# A minibinder against the CcmF C-terminal domain

The target was a cytochrome c-type biogenesis protein CcmF C-terminal domain-containing protein from Luteolibacter luteus. Its site combined strands, a helix and loops rich in aromatic and charged side chains.

Target sequence: MNPKPLHRSITFWSGIFVMGFITWAWRDSSMMTSGTHVGRVAGMNCEGFVGIRWFQKDTFFAQASFRRPLRSATRTPSFPIARIALVRGQGLPVDKHPSKRIPGLSEQNRIIGEMSYLRSENWIIFIPHWLLILAVAGTWAGVMAWRRRRIEKGLKGSSMGG

Starting binder, 81 residues: SEFEAKPPDLIDELMSLVKNKQKEEIYEFVKEQYIKLYGHEPSEEDMKQAVLPALFFIDWITGIDTFDLAKEVVKIVEEEQ

This is the structural model for those sequences.
Amino acid sequence: MNPKPLHRSITFWSGIFVMGFITWAWRDSSMMTSGTHVGRVAGMNCEGFVGIRWFQKDTFFAQASFRRPLRSATRTPSFPIARIALVRGQGLPVDKHPSKRIPGLSEQNRIIGEMSYLRSENWIIFIPHWLLILAVAGTWAGVMAWRRRRIEKGLKGSSMGG
Amino acid sequence: SEFEAKPPDLIDELMSLVKNKQKEEIYEFVKEQYIKLYGHEPSEEDMKQAVLPALFFIDWITGIDTFDLAKEVVKIVEEEQ
Repeated sequence: MNPKPLHRSITFWSGIFVMGFITWAWRDSSMMTSGTHVGRVAGMNCEGFVGIRWFQKDTFFAQASFRRPLRSATRTPSFPIARIALVRGQGLPVDKHPSKRIPGLSEQNRIIGEMSYLRSENWIIFIPHWLLILAVAGTWAGVMAWRRRRIEKGLKGSSMGG
Repeated sequence: SEFEAKPPDLIDELMSLVKNKQKEEIYEFVKEQYIKLYGHEPSEEDMKQAVLPALFFIDWITGIDTFDLAKEVVKIVEEEQ
């Protein structure tokens, strides 16, 4: 008496599509950095991470979108690994020496270095693509397991000892 | 009339100045925008706080290293005070 579970059909393919999209974005981030800025918030896809940035009050900038080649080494792994981080501005004085600009610095570490000179109202969170995949896959698997358990309960309730 | 000239995109104008390393023009640009936004002349600290995020934003979206240019423009800010 169970109708075909519409939720299983939709949820199954939605999870596959989302994981597929994140995997594509992850691969793209090894070659390109891209993002968009709307108001005081910006997002970017870069070198193994998604970045979400909040700006200090800054009303003289317009909306912007960009897509550019990755500036770092010409050979980046196909699926770069970044780390999760939440960073805020430190308000440090601008250094007279460029010692913080190490050649070959990852884009994540470069942005963290730049953030140190900005006011504390500026924030960025780095969310690695590997962590996004893990979170979506875990949620997807959990929902699938929960639905399977409900179906098995229904079958056990009607099944014969045979 | 429906295609009247739109105001220049501020990001595009700043980006052009950064590409040409026009440090004095960057200083004047940021000062002008600050006055338009807040209605008063910026202090030295106000200018430093406006210049750095603007130039690091250009660095962020274009990949042009603006760190040395930012230091030069901050020096101009200090000299004009």

All structures and outcomes here were computed, and none was confirmed by experiment. Each design was made from, and compared with, the best so far, called the working design.

## Helix 3 and the start of helix 4

The first design combined D65F and F67M. Binder Asp65 had formed salt bridges with target Arg101 and Arg110, and Phe67 had rested on target Val94 and Tyr117. The variant was predicted to perform far worse than the starting binder. No reliable pose emerged, leaving the cause uncertain.

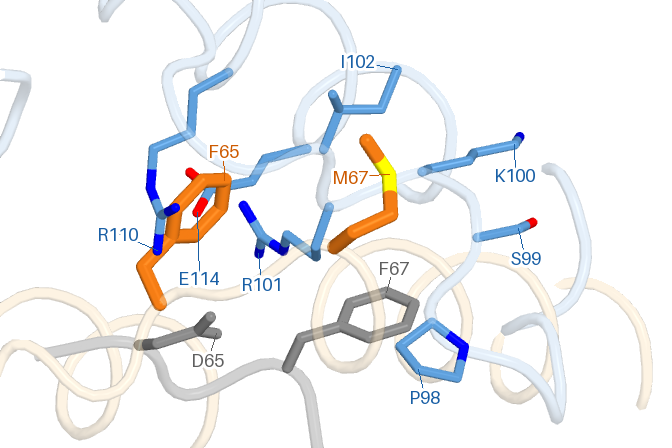
D65F and F67M overlaid on the earlier pose near target Arg101 and Arg110, with old side chains gray, new ones orange and target residues blue. These views use one predicted model apiece and draw its polar contacts as dashes; only those that persist from model to model count as bonds in the text.

L14D and F67L replaced Leu14, which lay against target Phe61, and Phe67 again. What followed for predicted binding was impairment. Asp14 made no lasting contact and Leu67 only grazed the target, suggesting lost hydrophobic packing at both places.

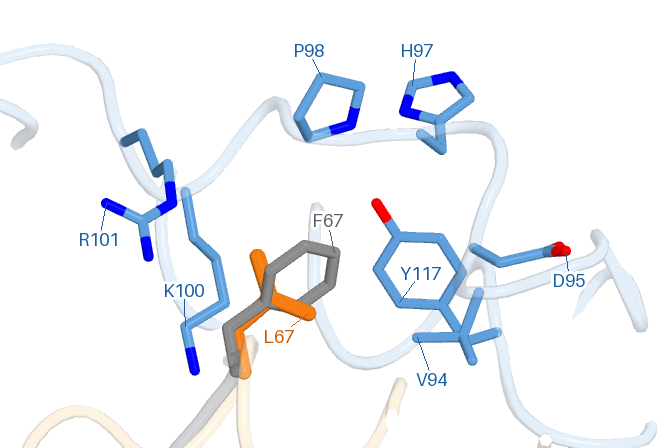
F67L near target Val94, Pro98 and Tyr117.

F56Y and D59H altered Phe56, which touched target Glu114, Tyr117 and Leu118, and Asp59, which paired with target Arg71 and Arg110. The result was a much looser binder in the model. The pose shifted, Tyr56 lost Tyr117, and His59 hydrogen-bonded to Glu114 but made neither salt bridge. The arginines may have needed an acidic partner.

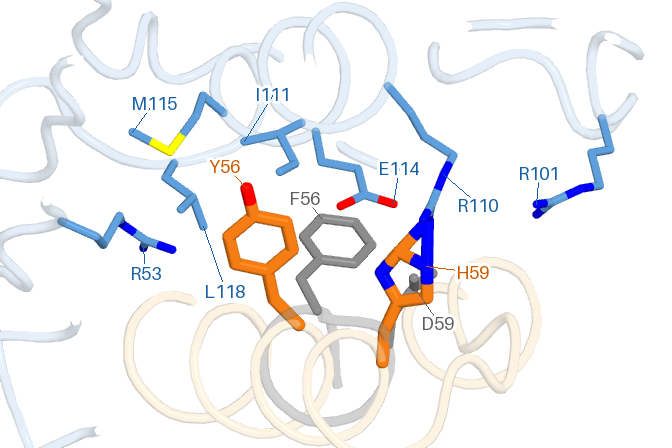
F56Y and D59H near target Arg110, Glu114 and Leu118.

Y38H and W60D came next. Tyr38 had skimmed target Lys57, while Trp60 had covered target Ala42, Met44, Phe55 and Phe66. The computed effect was favorable, and this became the working design. His38 packed on target Asp58. Asp60 kept the Phe66 contact and a backbone hydrogen bond to target Arg68, and added salt bridges to Arg53 and Arg110. Those pairings plausibly outweighed the lost aromatic surface, though neither substitution was tested alone.

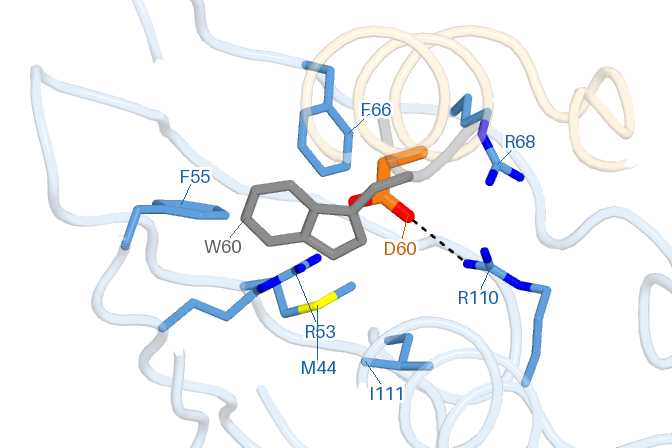
W60D among target Arg53, Phe66, Arg68 and Arg110.

## The Tyr117 face and neighboring loops

L52V and F67W changed Leu52, then against target Tyr117 and Leu118, and Phe67, against target Ser99 and Tyr117. Carrying both, the binder was predicted to be weaker. Trp67 reached more residues and hydrogen-bonded to target Glu114, but Val52 made only glancing contact, and binder Gln49 lost its hydrogen bonds to the target backbone. Those losses may have dominated.

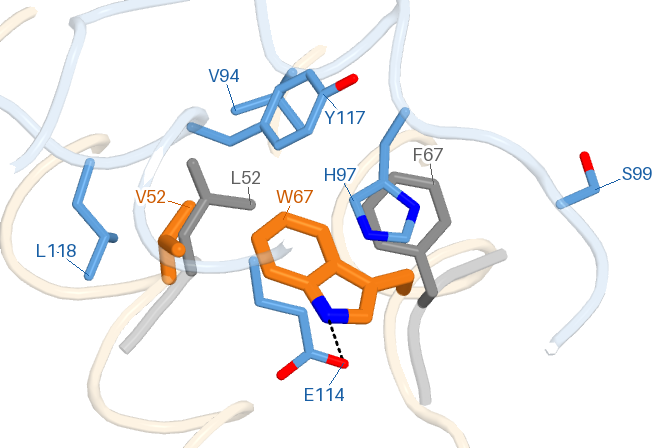
L52V and F67W near target Val94, Glu114, Tyr117 and Leu118.

G63W and E78W replaced Gly63, whose backbone hydrogen-bonded to target Arg71, and Glu78, which had no steady contact. Against the target, the modelled variant performed far worse, with no dependable pose. Glycine allows backbone angles that tryptophan does not, so the loop may have been distorted.

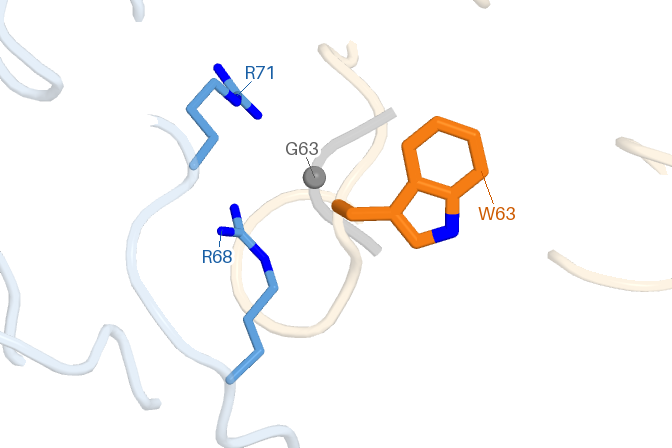
G63W overlaid on the earlier pose beside target Arg68 and Arg71.

F56D and F67Y exchanged Phe56, which rested on target Glu114, and Phe67, on Ser99 and Tyr117. A large impairment of predicted binding followed. Asp56 paired with target Arg53 but brought negative charge near Glu114, while Tyr67 left Tyr117 for target His97, Pro98 and Ser99. An added salt bridge apparently could not compensate.

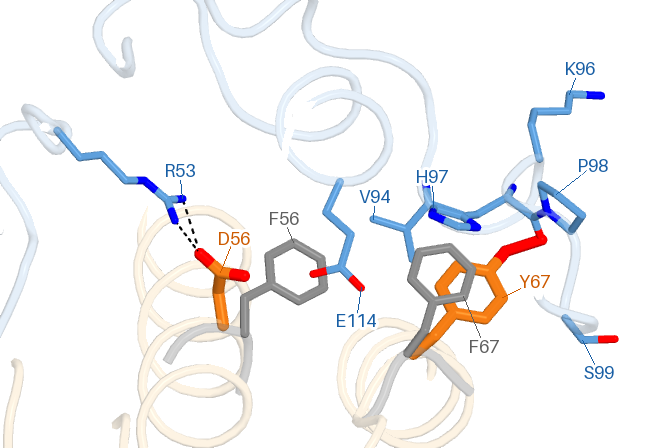
F56D and F67Y near target Arg53, His97, Ser99 and Glu114.

Q49L and K71F replaced Gln49, hydrogen-bonded to the backbone of target Tyr117 and Arg119, and Lys71, which touched target Val94. The resulting binder was computed to be looser. Phe71 added contacts with target His97 and Tyr117, but Leu49 only packed on Arg119. Losing the amide's hydrogen bonds was a likely cost.

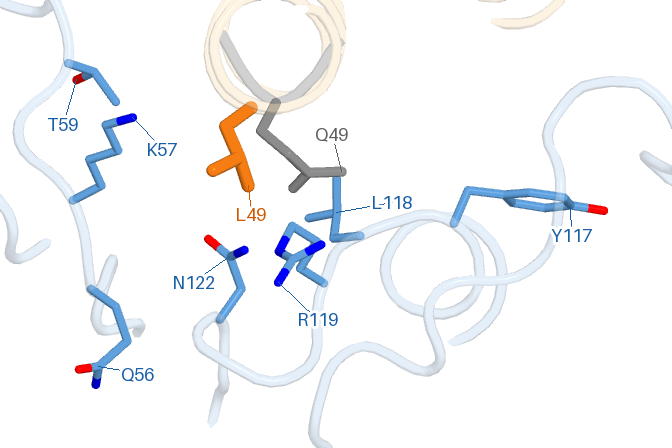
Q49L near target Tyr117, Leu118 and Arg119.

## The aromatic patch and Arg119

P53I and I61V changed Pro53, against target Phe55, Phe60 and Leu118, and Ile61, against target Phe66. The predicted effect was favorable, making this the working design. Ile53 touched Phe55 and Leu118, and Val61 kept Phe66, so the contacts did not explain the gain. Removing a proline may have steadied helix 3.

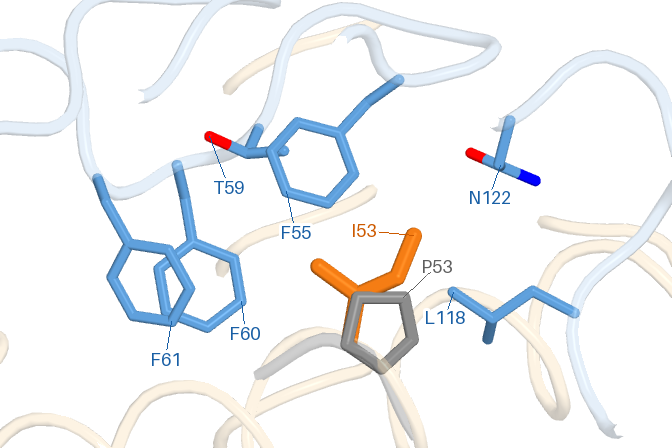
P53I near target Phe55, Phe60 and Leu118.

E45D and Q49R altered Glu45, which lay against target Arg119, and the hydrogen-bonding Gln49. With these, the binder was expected to be weaker. Asp45 gained a salt bridge to Arg119. Arg49 bonded to the backbone of target Leu92 and Tyr117 but put positive charge beside Arg119, and binder His38 lost target Asp58. Like Leu49, Arg49 missed the Arg119 backbone bond, which may have mattered.

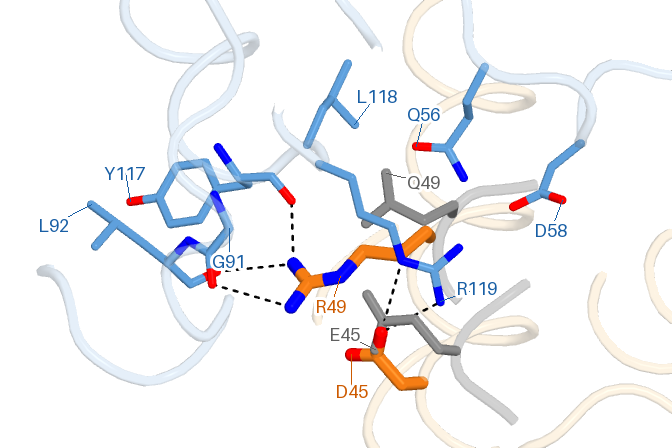
E45D and Q49R near target Leu92, Tyr117 and Arg119.

E45F and A54V replaced Glu45, on Arg119, and Ala54, which touched target Phe60 and Phe61. The variant performed worse than the working design in the prediction. Phe45 still touched Arg119, while Val54 kept only Phe60. Branched valine may have fitted poorly, or the missing charge at 45 may have counted.

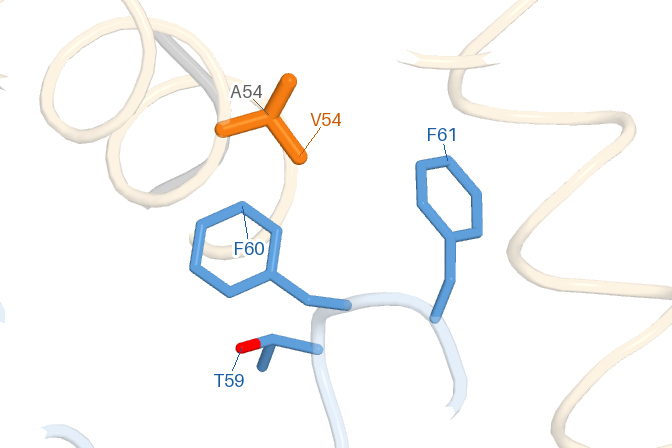
A54V beside target Phe60 and Phe61.

E4D and A54S changed Glu4, which had no stable contact, and Ala54 again. There was no net effect on modelled binding, and the working design stayed. Asp4 remained unengaged and Ser54 touched only Phe61, suggesting that a small residue sufficed there.

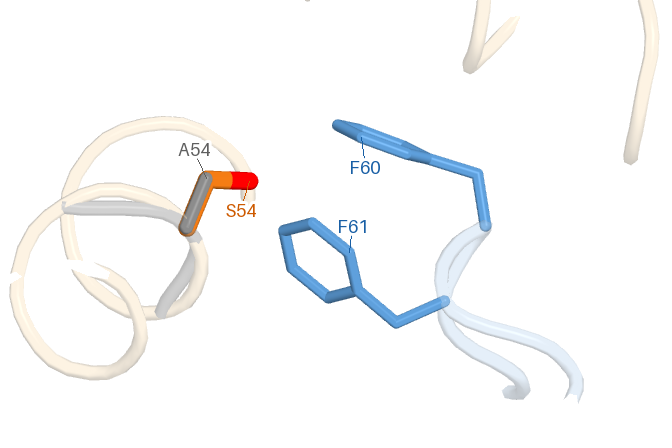
A54S beside target Phe60 and Phe61.

## The binder's N-terminal edge

K6N and L10P replaced Lys6, without a steady partner, and Leu10, which brushed target Phe60. The binder was predicted to be about as tight as the working design and was not kept. Asn6 stayed free and Pro10 packed on Phe60, a contact that seemed peripheral.

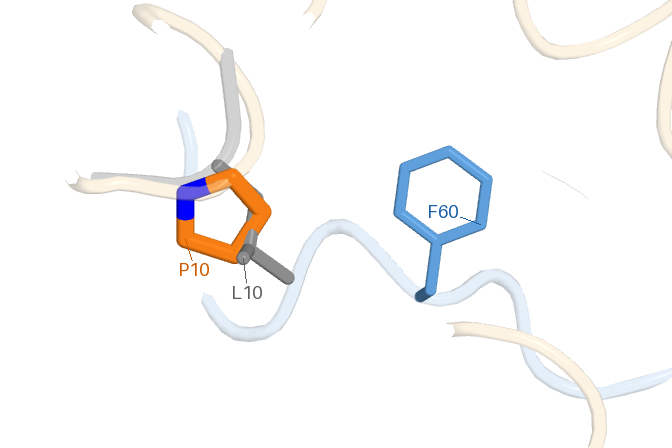
L10P beside target Phe60.

K6N was then paired with P7L, and neither old residue had held a steady contact. The computed effect was neutral, leaving the working design unchanged. Asn6 grazed the target, and Leu7 took over target Ala64 from binder Ile11, probably an even trade.

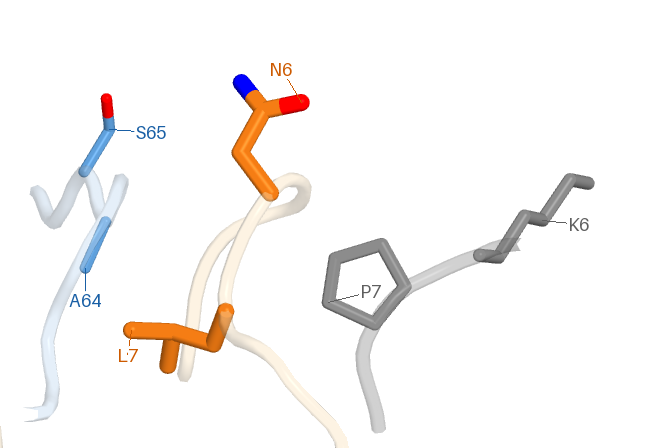
K6N and P7L near target Ala64 and Ser65, with the old binder overlaid on the new pose.

## Around Phe66 and the arginine cluster

A54S and D60E changed Ala54, on Phe60 and Phe61, and Asp60, paired with Arg53 and Arg110. Carrying these, the binder was predicted to be little different and was not adopted. Ser54 touched Phe60, and Glu60 kept Arg53 and the Arg68 backbone bond. It lost Arg110 and Phe66 but also escaped the like charge of Glu114, perhaps balancing out.

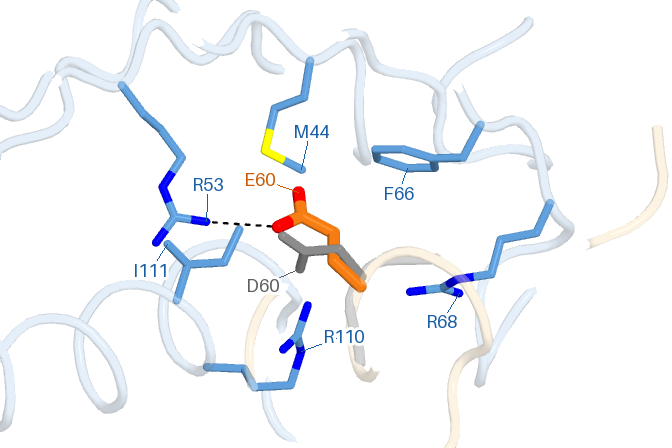
D60E near target Arg53, Arg68 and Arg110.

V61K and D65K replaced Val61, on Phe66, and Asp65, by then only brushing Arg101. The modelled variant performed on par with the working design and was not kept. Lys61 still packed on Phe66 and bonded to the backbone of target Ser65, while Lys65 grazed Arg71. Lysine's hydrocarbon stem apparently stood in for valine.

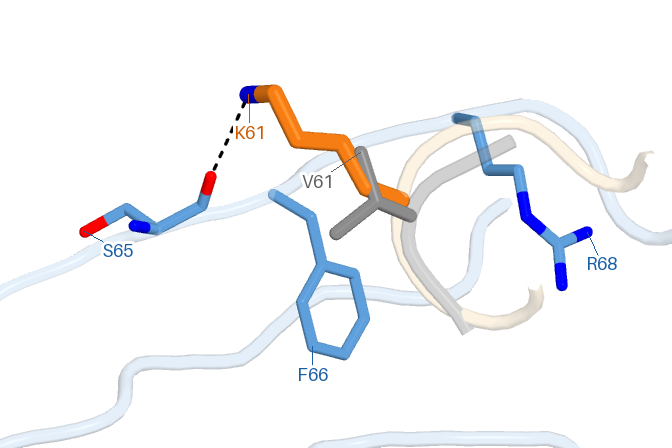
V61K near target Ser65, Phe66 and Arg68.

## What the target wants

The best design carried Y38H, W60D, P53I and I61V. It was predicted to bind better than the start, with a confidently modelled interface.

Final sequence: SEFEAKPPDLIDELMSLVKNKQKEEIYEFVKEQYIKLHGHEPSEEDMKQAVLIALFFIDDVTGIDTFDLAKEVVKIVEEEQ

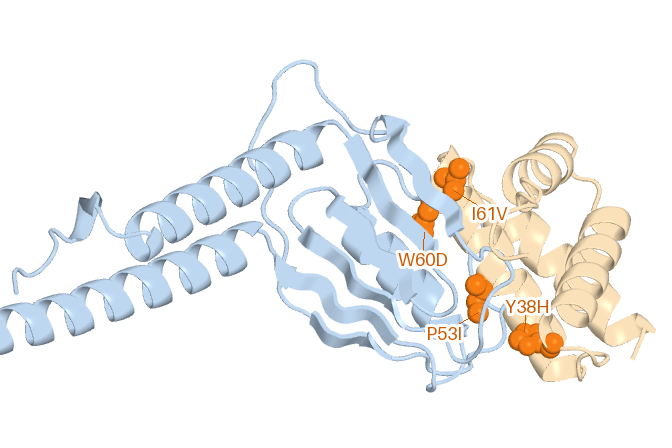
The final complex, with the target pale blue, the binder pale orange and changed side chains as orange spheres.

Because substitutions came in pairs, advice on single positions is inferred. The predictions favored acidic residues at binder positions 59 and 60, facing target Arg53, Arg71 and Arg110, with Gly63 in the following loop. They favored hydrophobic Leu14, Leu52, Ile53, Phe56 and Phe67 against the target's Phe55, Phe61, Tyr117 and Leu118 surfaces, and Gln49 for bonding to its backbone. Position 54 suited a small side chain, and 61 accepted several that could pack on Phe66. The N-terminal edge was tolerant, as was position 65 once it lay mostly clear of the target.

The predictions argued against bulk at 63, acidic residues at 14 or 56, and replacing Gln49, Asp59 or Phe67. Extra contacts or salt bridges did not help when established packing or hydrogen bonds were lost elsewhere.